Scientist: How does an antibody grip a surface where exposed hydrophobic side chains lie among charged ones? That is the problem at this site on a UPF0033 domain-containing protein from Methanosarcinales.

The target is: MAIIPEFELDVRGEKCPYPLIRMQHEIEKLPKGGVLEVIANDPEAWQNIDVWLTKSGHEFIDVVIRKGDYHIFVRKN

The starting antibody Fv is: VH: EVQLVESGGGLVQPGGSLRLSCAASGFDFSGSFFNWVRQAPGKGLEWVSYIITSIGKKYYADSVKGRFTISRDNAKNSLYLQMNSLRAEDTAVYYCARSNTDPSIGNAMDHWGQGTLVTVSS VL: DIQLTQSPSSLSASVGDRVTITCQASQDIDGDLNWYQQKPGKAPKLLIYDESNLYTGVPSRFSGSGSGTDFTFTISSLQPEDIATYYCQQSDDNRKLTFGGGTKVEIK

This is the structural model for those sequences.
Amino acid sequence: MAIIPEFELDVRGEKCPYPLIRMQHEIEKLPKGGVLEVIANDPEAWQNIDVWLTKSGHEFIDVVIRKGDYHIFVRKN
Amino acid sequence: EVQLVESGGGLVQPGGSLRLSCAASGFDFSGSFFNWVRQAPGKGLEWVSYIITSIGKKYYADSVKGRFTISRDNAKNSLYLQMNSLRAEDTAVYYCARSNTDPSIGNAMDHWGQGTLVTVSS
Amino acid sequence: DIQLTQSPSSLSASVGDRVTITCQASQDIDGDLNWYQQKPGKAPKLLIYDESNLYTGVPSRFSGSGSGTDFTFTISSLQPEDIATYYCQQSDDNRKLTFGGGTKVEIK
């Protein structure tokens, strides 16, 4: 099943804590049920995002690594 | 040192069940991606299943869907493959393999276990 | 599903020869192609990741190239210890990973 996000946030080149902060801000703007793709390449940012999403109440749909980038898919609850 | 050690292989009759284990050490298991890959005698590699250990998201090859279940126990640093309704064509060496989550080296299977043999025969 | 077609299925070459193996994907994959070496009786080992990047500790005689649907793996000067079967593998869709059929390399 292909995940088709309605929204995208590109935080490649940014380091902790900025990717997480920007994702949190962007998720709050989404309509309920909206799907956001976050694109990041900092491994520490991935760890922080993973931890936060697990507690957030939002749906952590999937994560894919492609050509050195994390592609993180979240649905706002 | 990263280590992956499979166990639980053996001889089983068609229609039977078997549970494979993969014990991991030397890295952060709960932030990792894992695969089961099998190889029938004299044949090539076949991907079987994949799990994202942090969220428990799972994927299966069509040939095993509905019969095999991948799982993990993050507290025990262990990966499992429950194999039900086994068939002769499931006879293979089963490997567990870690997919690297550091994007600087891609999403390749950078560490493999030694394999465990499953034989499905009357 | 993405099918990977490796060519040739087997080959024999002399020590010092240049060896080339191809892998063709059934659809465009965005450079998410990896190469593995498997020696008889052993688990596979990663050699090349993301089409062209040499994994740590792998001798420089191994290389990879290609893009889109067409990928090439090269051993610039075949050594006796390179007797193995080589597999390409795609990870463009992490829902279903696939391997090529393998290429068995022998010394003649």

Colleague: The structures and binding outcomes are all predictions, with no measurements behind them. Numbering runs sequentially along each chain. I call antibody residues heavy or light, and the rest belong to the target. At the start, the antibody's loops gather mainly along the target strand running from D62 to R66 and the turn beyond it.

Scientist: Give me a verdict on heavy F33S: tighter, looser or the same?

Colleague: Looser, by prediction. In the starting design, our reference, this CDR-H1 phenylalanine rests against V63 and I65. Serine probably leaves those hydrophobic side chains uncovered, though the design yields no reliable bound arrangement to inspect.

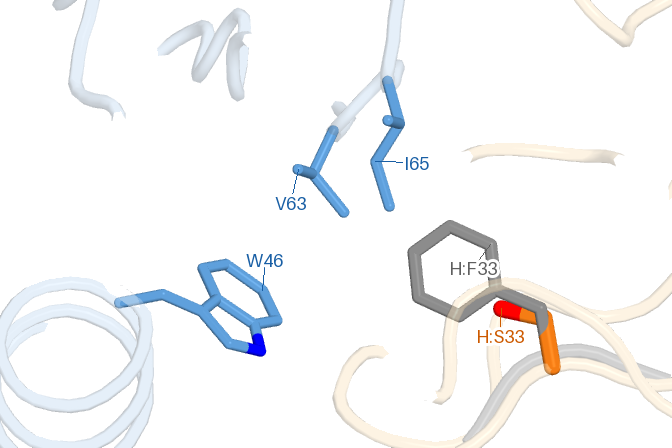
Heavy F33S is overlaid on the earlier pose, with the old side chain gray, the new one orange, and target W46, V63 and I65 blue. Here and below, any dashes link polar atoms that lie close in one sampled model; a bond that most other predictions lack is treated as absent in the text.

Scientist: Can heavy F33Y be regarded as beneficial?

Colleague: No, it is predicted to be detrimental. Tyrosine keeps the ring that meets V63 and I65 but adds a hydroxyl, which may lack room or a polar partner. Its placement is too uncertain to tell.

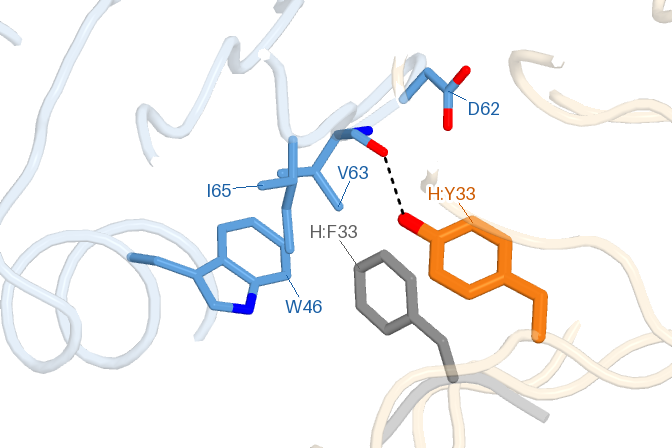
Heavy F33Y is shown with target W46, D62, V63 and I65.

Scientist: What does light N94D do to binding?

Colleague: It weakens predicted binding. The CDR-L3 asparagine lies against V64. Aspartate has no dependable modelled position, but a negative charge could be costly beside that hydrophobic residue and the acidic D62.

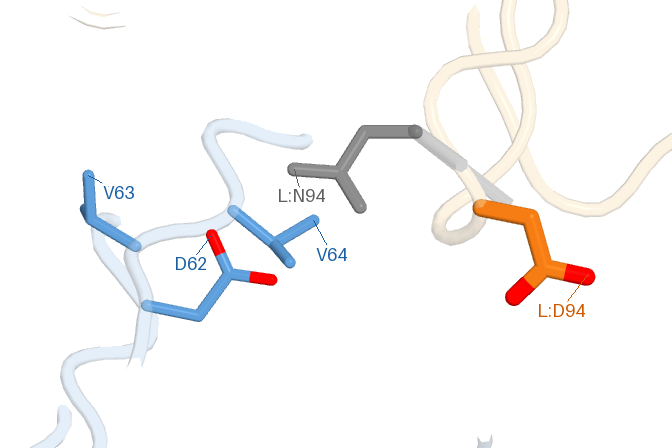
Light N94D is shown with target D62, V63 and V64.

Scientist: Where does heavy G31S stand relative to the reference?

Colleague: About level in predicted binding, so it is not kept. Glycine in CDR-H1 only grazes W46, and serine grazes W46 and Q47. It seems too short to gain much from the target's helix.

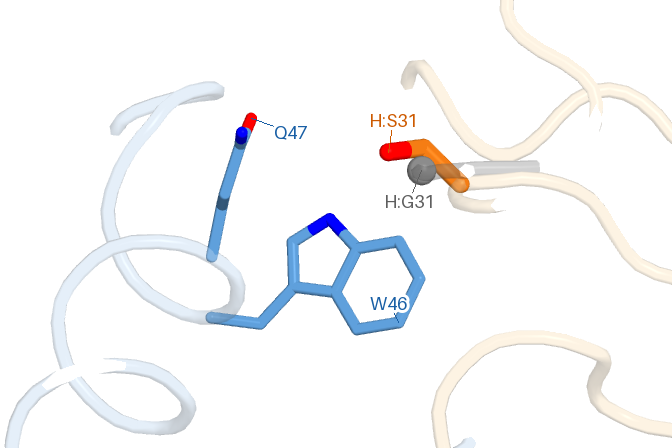
Heavy G31S is shown with target W46 and Q47.

Scientist: Could heavy F33L cost the antibody some grip?

Colleague: Yes, the computed grip loosens. Leucine is hydrophobic, but no trustworthy pose shows it replacing the ring against V63 and I65. With serine and tyrosine also behind, I infer that this spot favors a flat, wholly nonpolar ring.

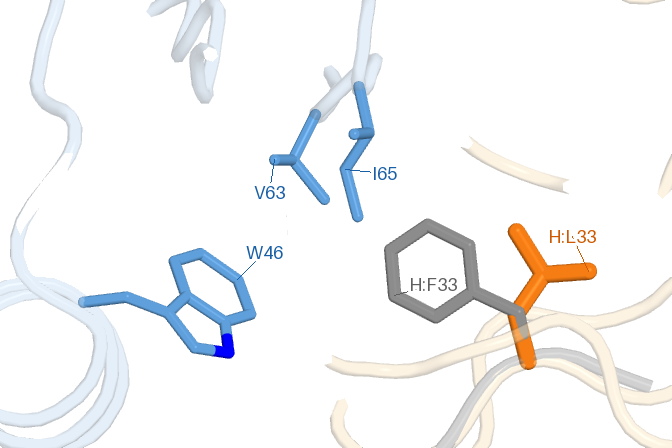
Heavy F33L is overlaid on the earlier pose beside target W46, V63 and I65.

Scientist: Explain what heavy I105V does to binding.

Colleague: It leaves predicted binding about unchanged. Neither residue at this CDR-H3 position keeps hold of the target, so trimming a carbon plausibly matters little. Elsewhere, light E51 gains a salt bridge to K67 while light D30 stops packing against it. The reference stays.

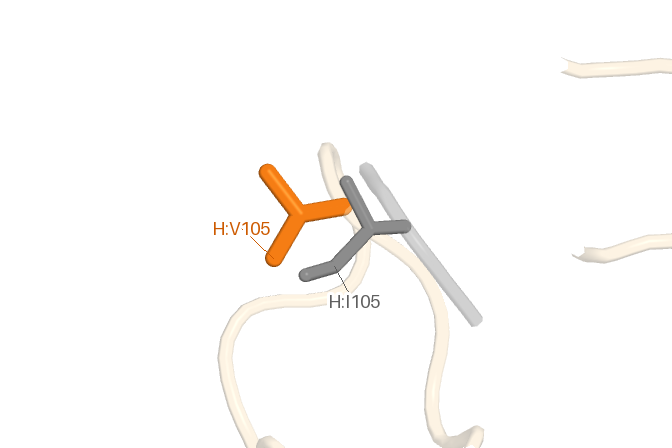
Heavy I105V is shown with no target residue near enough to draw.

Scientist: Is light R95W tighter, looser or the same?

Colleague: Looser, the prediction says. This CDR-L3 arginine hydrogen-bonds to the backbone of M1. Tryptophan replaces a flexible, charged donor with a rigid ring that may not fit, although its contacts remain unresolved.

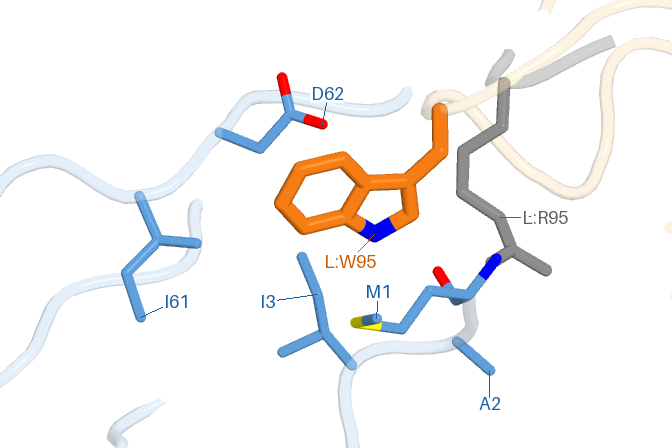
Light R95W is shown with target M1, A2, I3, I61 and D62.

Scientist: Does heavy N107Y benefit engagement of the target?

Colleague: No, the computed effect is detrimental. The CDR-H3 asparagine sits against I65. A much larger tyrosine might crowd that strand, but without a settled pose this is conjecture.

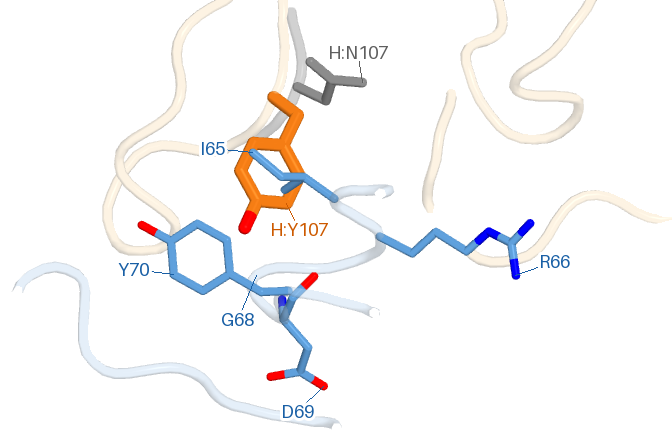
Heavy N107Y is overlaid on the earlier pose beside target I65, R66, G68, D69 and Y70.

Scientist: What happens to binding with heavy P103G?

Colleague: It is expected to weaken. Proline in CDR-H3 nestles against G68, D69 and Y70. Glycine removes that ring and frees the backbone, so both packing and loop shape may suffer. No clear bound arrangement emerges.

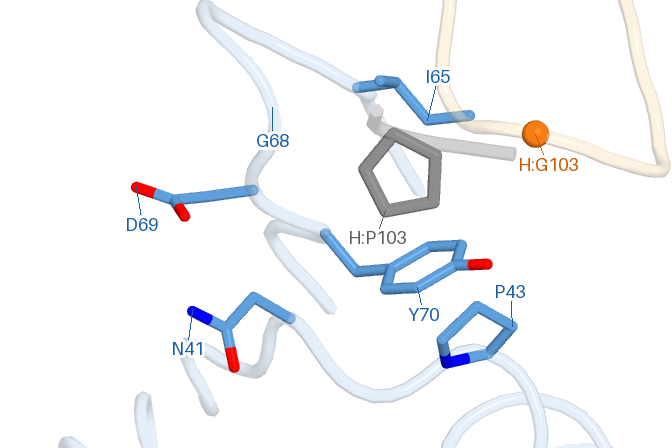
Heavy P103G is overlaid on the earlier pose beside target residues including P43, G68, D69 and Y70.

Scientist: Where does heavy N107V stand against the reference?

Colleague: Behind it in predicted binding. Valine might seem a natural neighbor for I65, which asparagine touches, yet this design cannot be placed reliably. Since tyrosine also falls behind, the compact polar amide may be what matters.

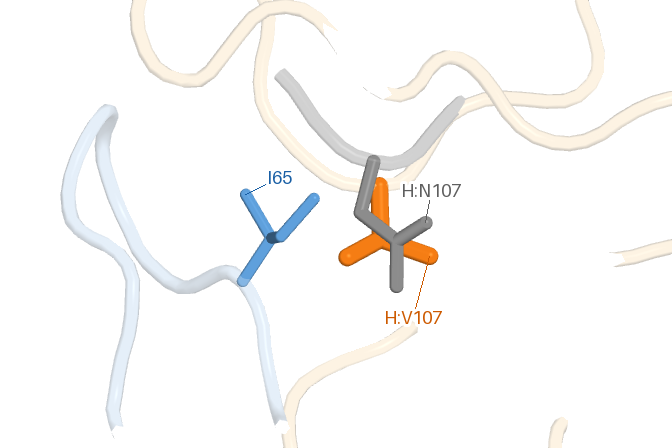
Heavy N107V is overlaid on the earlier pose beside target I65.

Scientist: Could heavy T101Q cost some grip?

Colleague: Yes, the modelled grip loosens. This CDR-H3 threonine leans on I65 while its backbone hydrogen-bonds to Y70. The longer, unbranched glutamine may disturb that close fit, though where it settles is unclear.

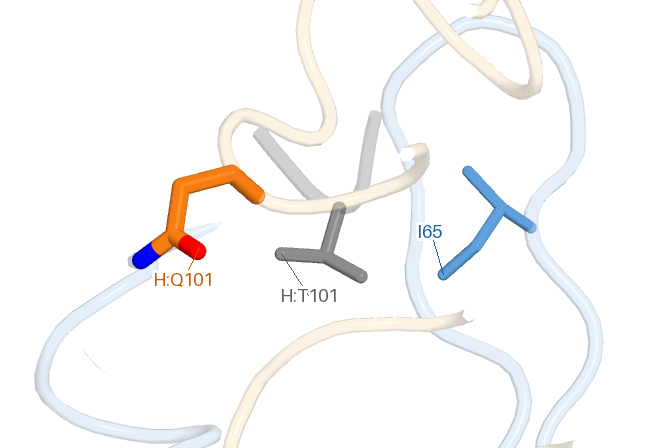
Heavy T101Q is shown with target I65.

Scientist: Explain the effect of heavy G31R.

Colleague: It greatly enhances predicted binding, and this design becomes the reference. Where glycine only brushes W46, arginine lies against W46 and Q47 and forms a salt bridge with D50. Its reach and positive charge probably supply what serine cannot.

Elsewhere, heavy I55 gains packing against D62, and heavy T101 against W46. K67 takes light E51 as a salt-bridge partner and loses both its bridge and its packing with light D30.

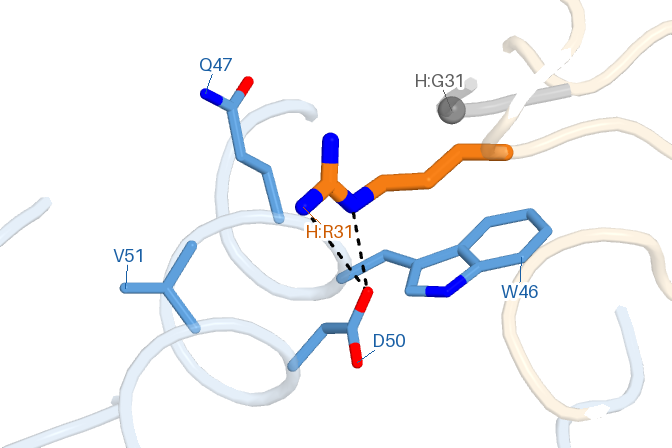
Heavy G31R is shown with target W46, Q47, D50 and V51.

Scientist: What is the verdict on heavy T53S?

Colleague: Much looser in the prediction. The CDR-H2 threonine has no lasting target contact, whereas serine hydrogen-bonds to D50. Heavy S54 also gains hydrogen bonding to D50, and heavy I52 meets F60. However, heavy R31 and heavy I52 lose their packing against W46, and heavy I55 loses its packing against D62. Threonine may support a loop shape worth more than the added bonds.

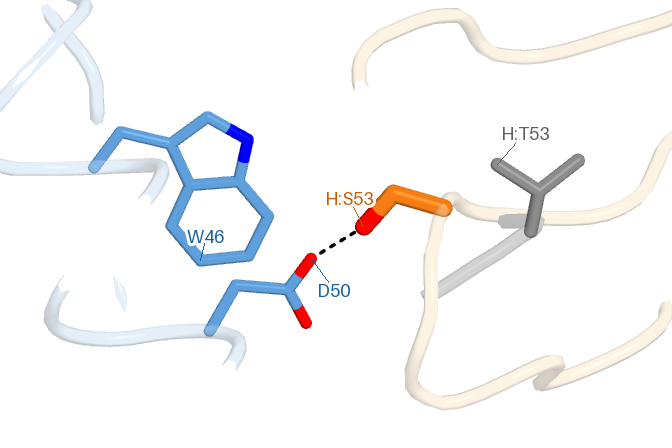
Heavy T53S is shown with target W46 and D50, the earlier antibody overlaid on the new pose.

Scientist: Can light S91L be counted as beneficial?

Colleague: Yes, the predicted benefit is large, and it joins heavy G31R in the reference. Serine at this CDR-L3 position makes no consistent contact. Leucine packs against R66, and its backbone hydrogen-bonds to that residue, as does the backbone of light D92. Leucine probably covers the hydrocarbon stretch of the arginine and steadies the loop. That apparently outweighs bringing the positive light R95 close to R66.

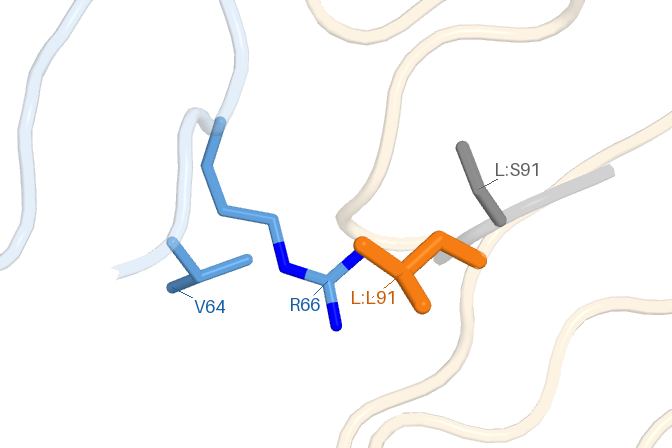
Light S91L is shown with target V64 and R66.

Scientist: What does light D92G do to binding?

Colleague: Nothing notable; predicted binding holds steady, and the change is not kept. This position bonds to R66 through its backbone, which glycine also does. Light N94 loses a hydrogen bond to the backbone of A2, with little apparent cost.

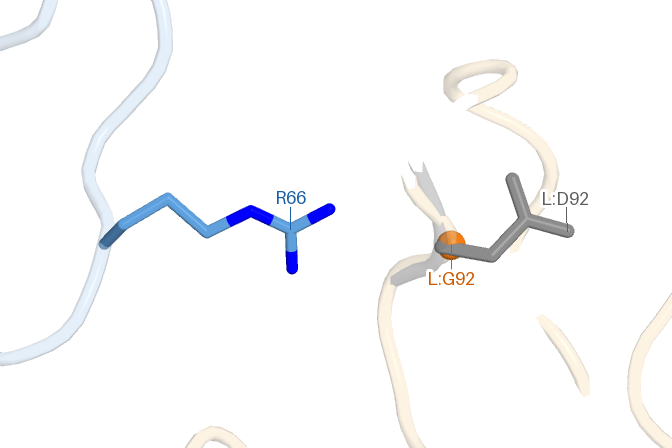
Light D92G is shown with target R66.

Scientist: How does light D93V compare with the reference?

Colleague: It falls behind in computed binding. This CDR-L3 aspartate forms a salt bridge with R66, while uncharged valine merely skims it. The packing of light L91 and the backbone bond of light D92 to R66 also go, as does the bond from light N94 to A2. The charge pair may help position the whole loop.

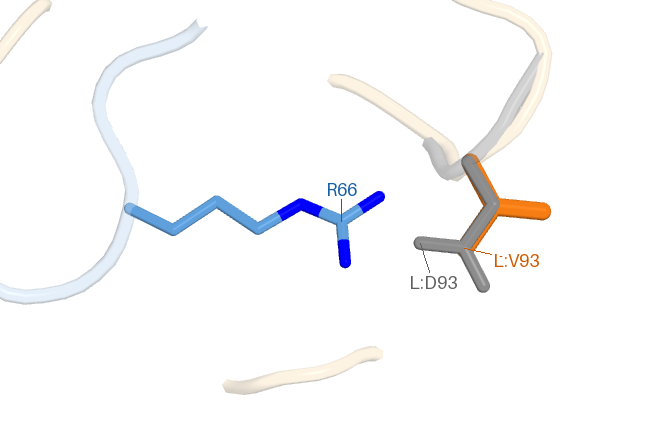
Light D93V is shown with target R66.

Scientist: Could heavy D102V cost the antibody some of its hold?

Colleague: Yes, the predicted hold loosens sharply. The CDR-H3 aspartate only brushes P43 and I65, while valine packs against P43 and Q47. Heavy S54 gains a bond to D50, heavy T101 meets I65, and light D50 meets K67. But heavy R31, heavy F33 and heavy I52 all lose their packing against W46, which probably costs more than those gains return.

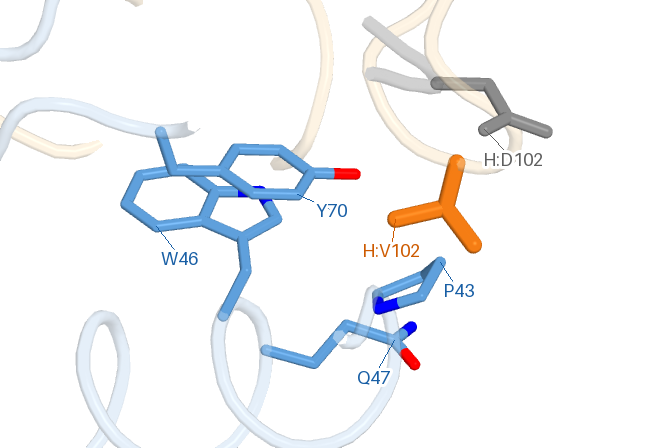
Heavy D102V is shown with target P43, W46, Q47 and Y70.

Scientist: Explain what heavy D102L does.

Colleague: It severely impairs predicted binding. Leucine trades the aspartate's glancing contacts with P43 and I65 for one with Y70. Heavy R31 and heavy T101 stop packing against W46, and heavy P103 against P43. Both hydrophobic replacements disturb W46 contacts, suggesting that aspartate helps organize the loops while hardly touching the target itself.

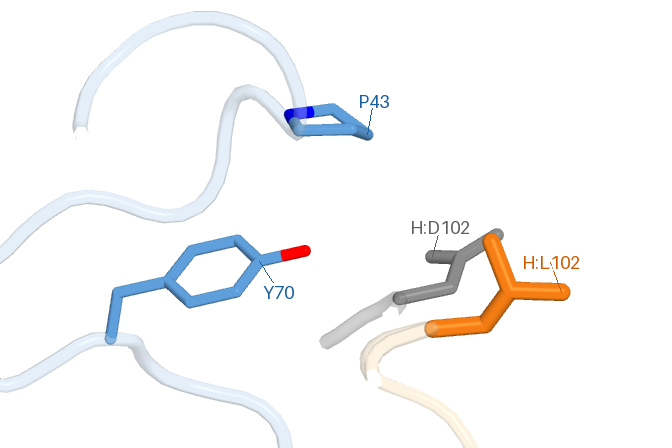
Heavy D102L is shown with target P43 and Y70.

Scientist: Which design is best overall?

Colleague: Heavy G31R + light S91L, which is predicted to bind far better than the start and has a confidently modelled interface.

Its sequence is: VH: EVQLVESGGGLVQPGGSLRLSCAASGFDFSRSFFNWVRQAPGKGLEWVSYIITSIGKKYYADSVKGRFTISRDNAKNSLYLQMNSLRAEDTAVYYCARSNTDPSIGNAMDHWGQGTLVTVSS VL: DIQLTQSPSSLSASVGDRVTITCQASQDIDGDLNWYQQKPGKAPKLLIYDESNLYTGVPSRFSGSGSGTDFTFTISSLQPEDIATYYCQQLDDNRKLTFGGGTKVEIK

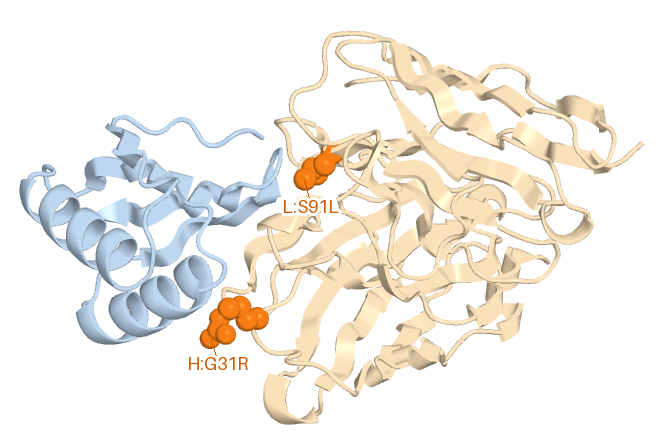
The whole final complex shows the target pale blue and the antibody pale orange, with heavy G31R + light S91L as orange spheres.

Scientist: What does this target want from a binder?

Colleague: The predictions favor a covered hydrophobic patch with matched charges on either side. In the middle, they favor phenylalanine at heavy 33, against W46 and V63 through I65, with heavy I52 alongside. In CDR-H3 they prefer threonine at heavy 101, proline at heavy 103 against the turn, and a small amide at heavy 107, which bonds to the backbone of I65 in the final design.

On the helix side, they favor a long, positive side chain at heavy 31 that covers W46 and reaches D50. At R66, they favor hydrophobic leucine at light 91 and a negative charge at light 93, while light 92 contributes through its backbone. Neutral asparagine is preferred to aspartate at light 94, and arginine, which pairs with D62 in the final design, to tryptophan at light 95.

They argue against replacing heavy F33, making heavy D102 hydrophobic or trimming heavy T53, even though the latter two scarcely meet the target. Above all, they disfavor new contacts that come at the expense of packing around W46.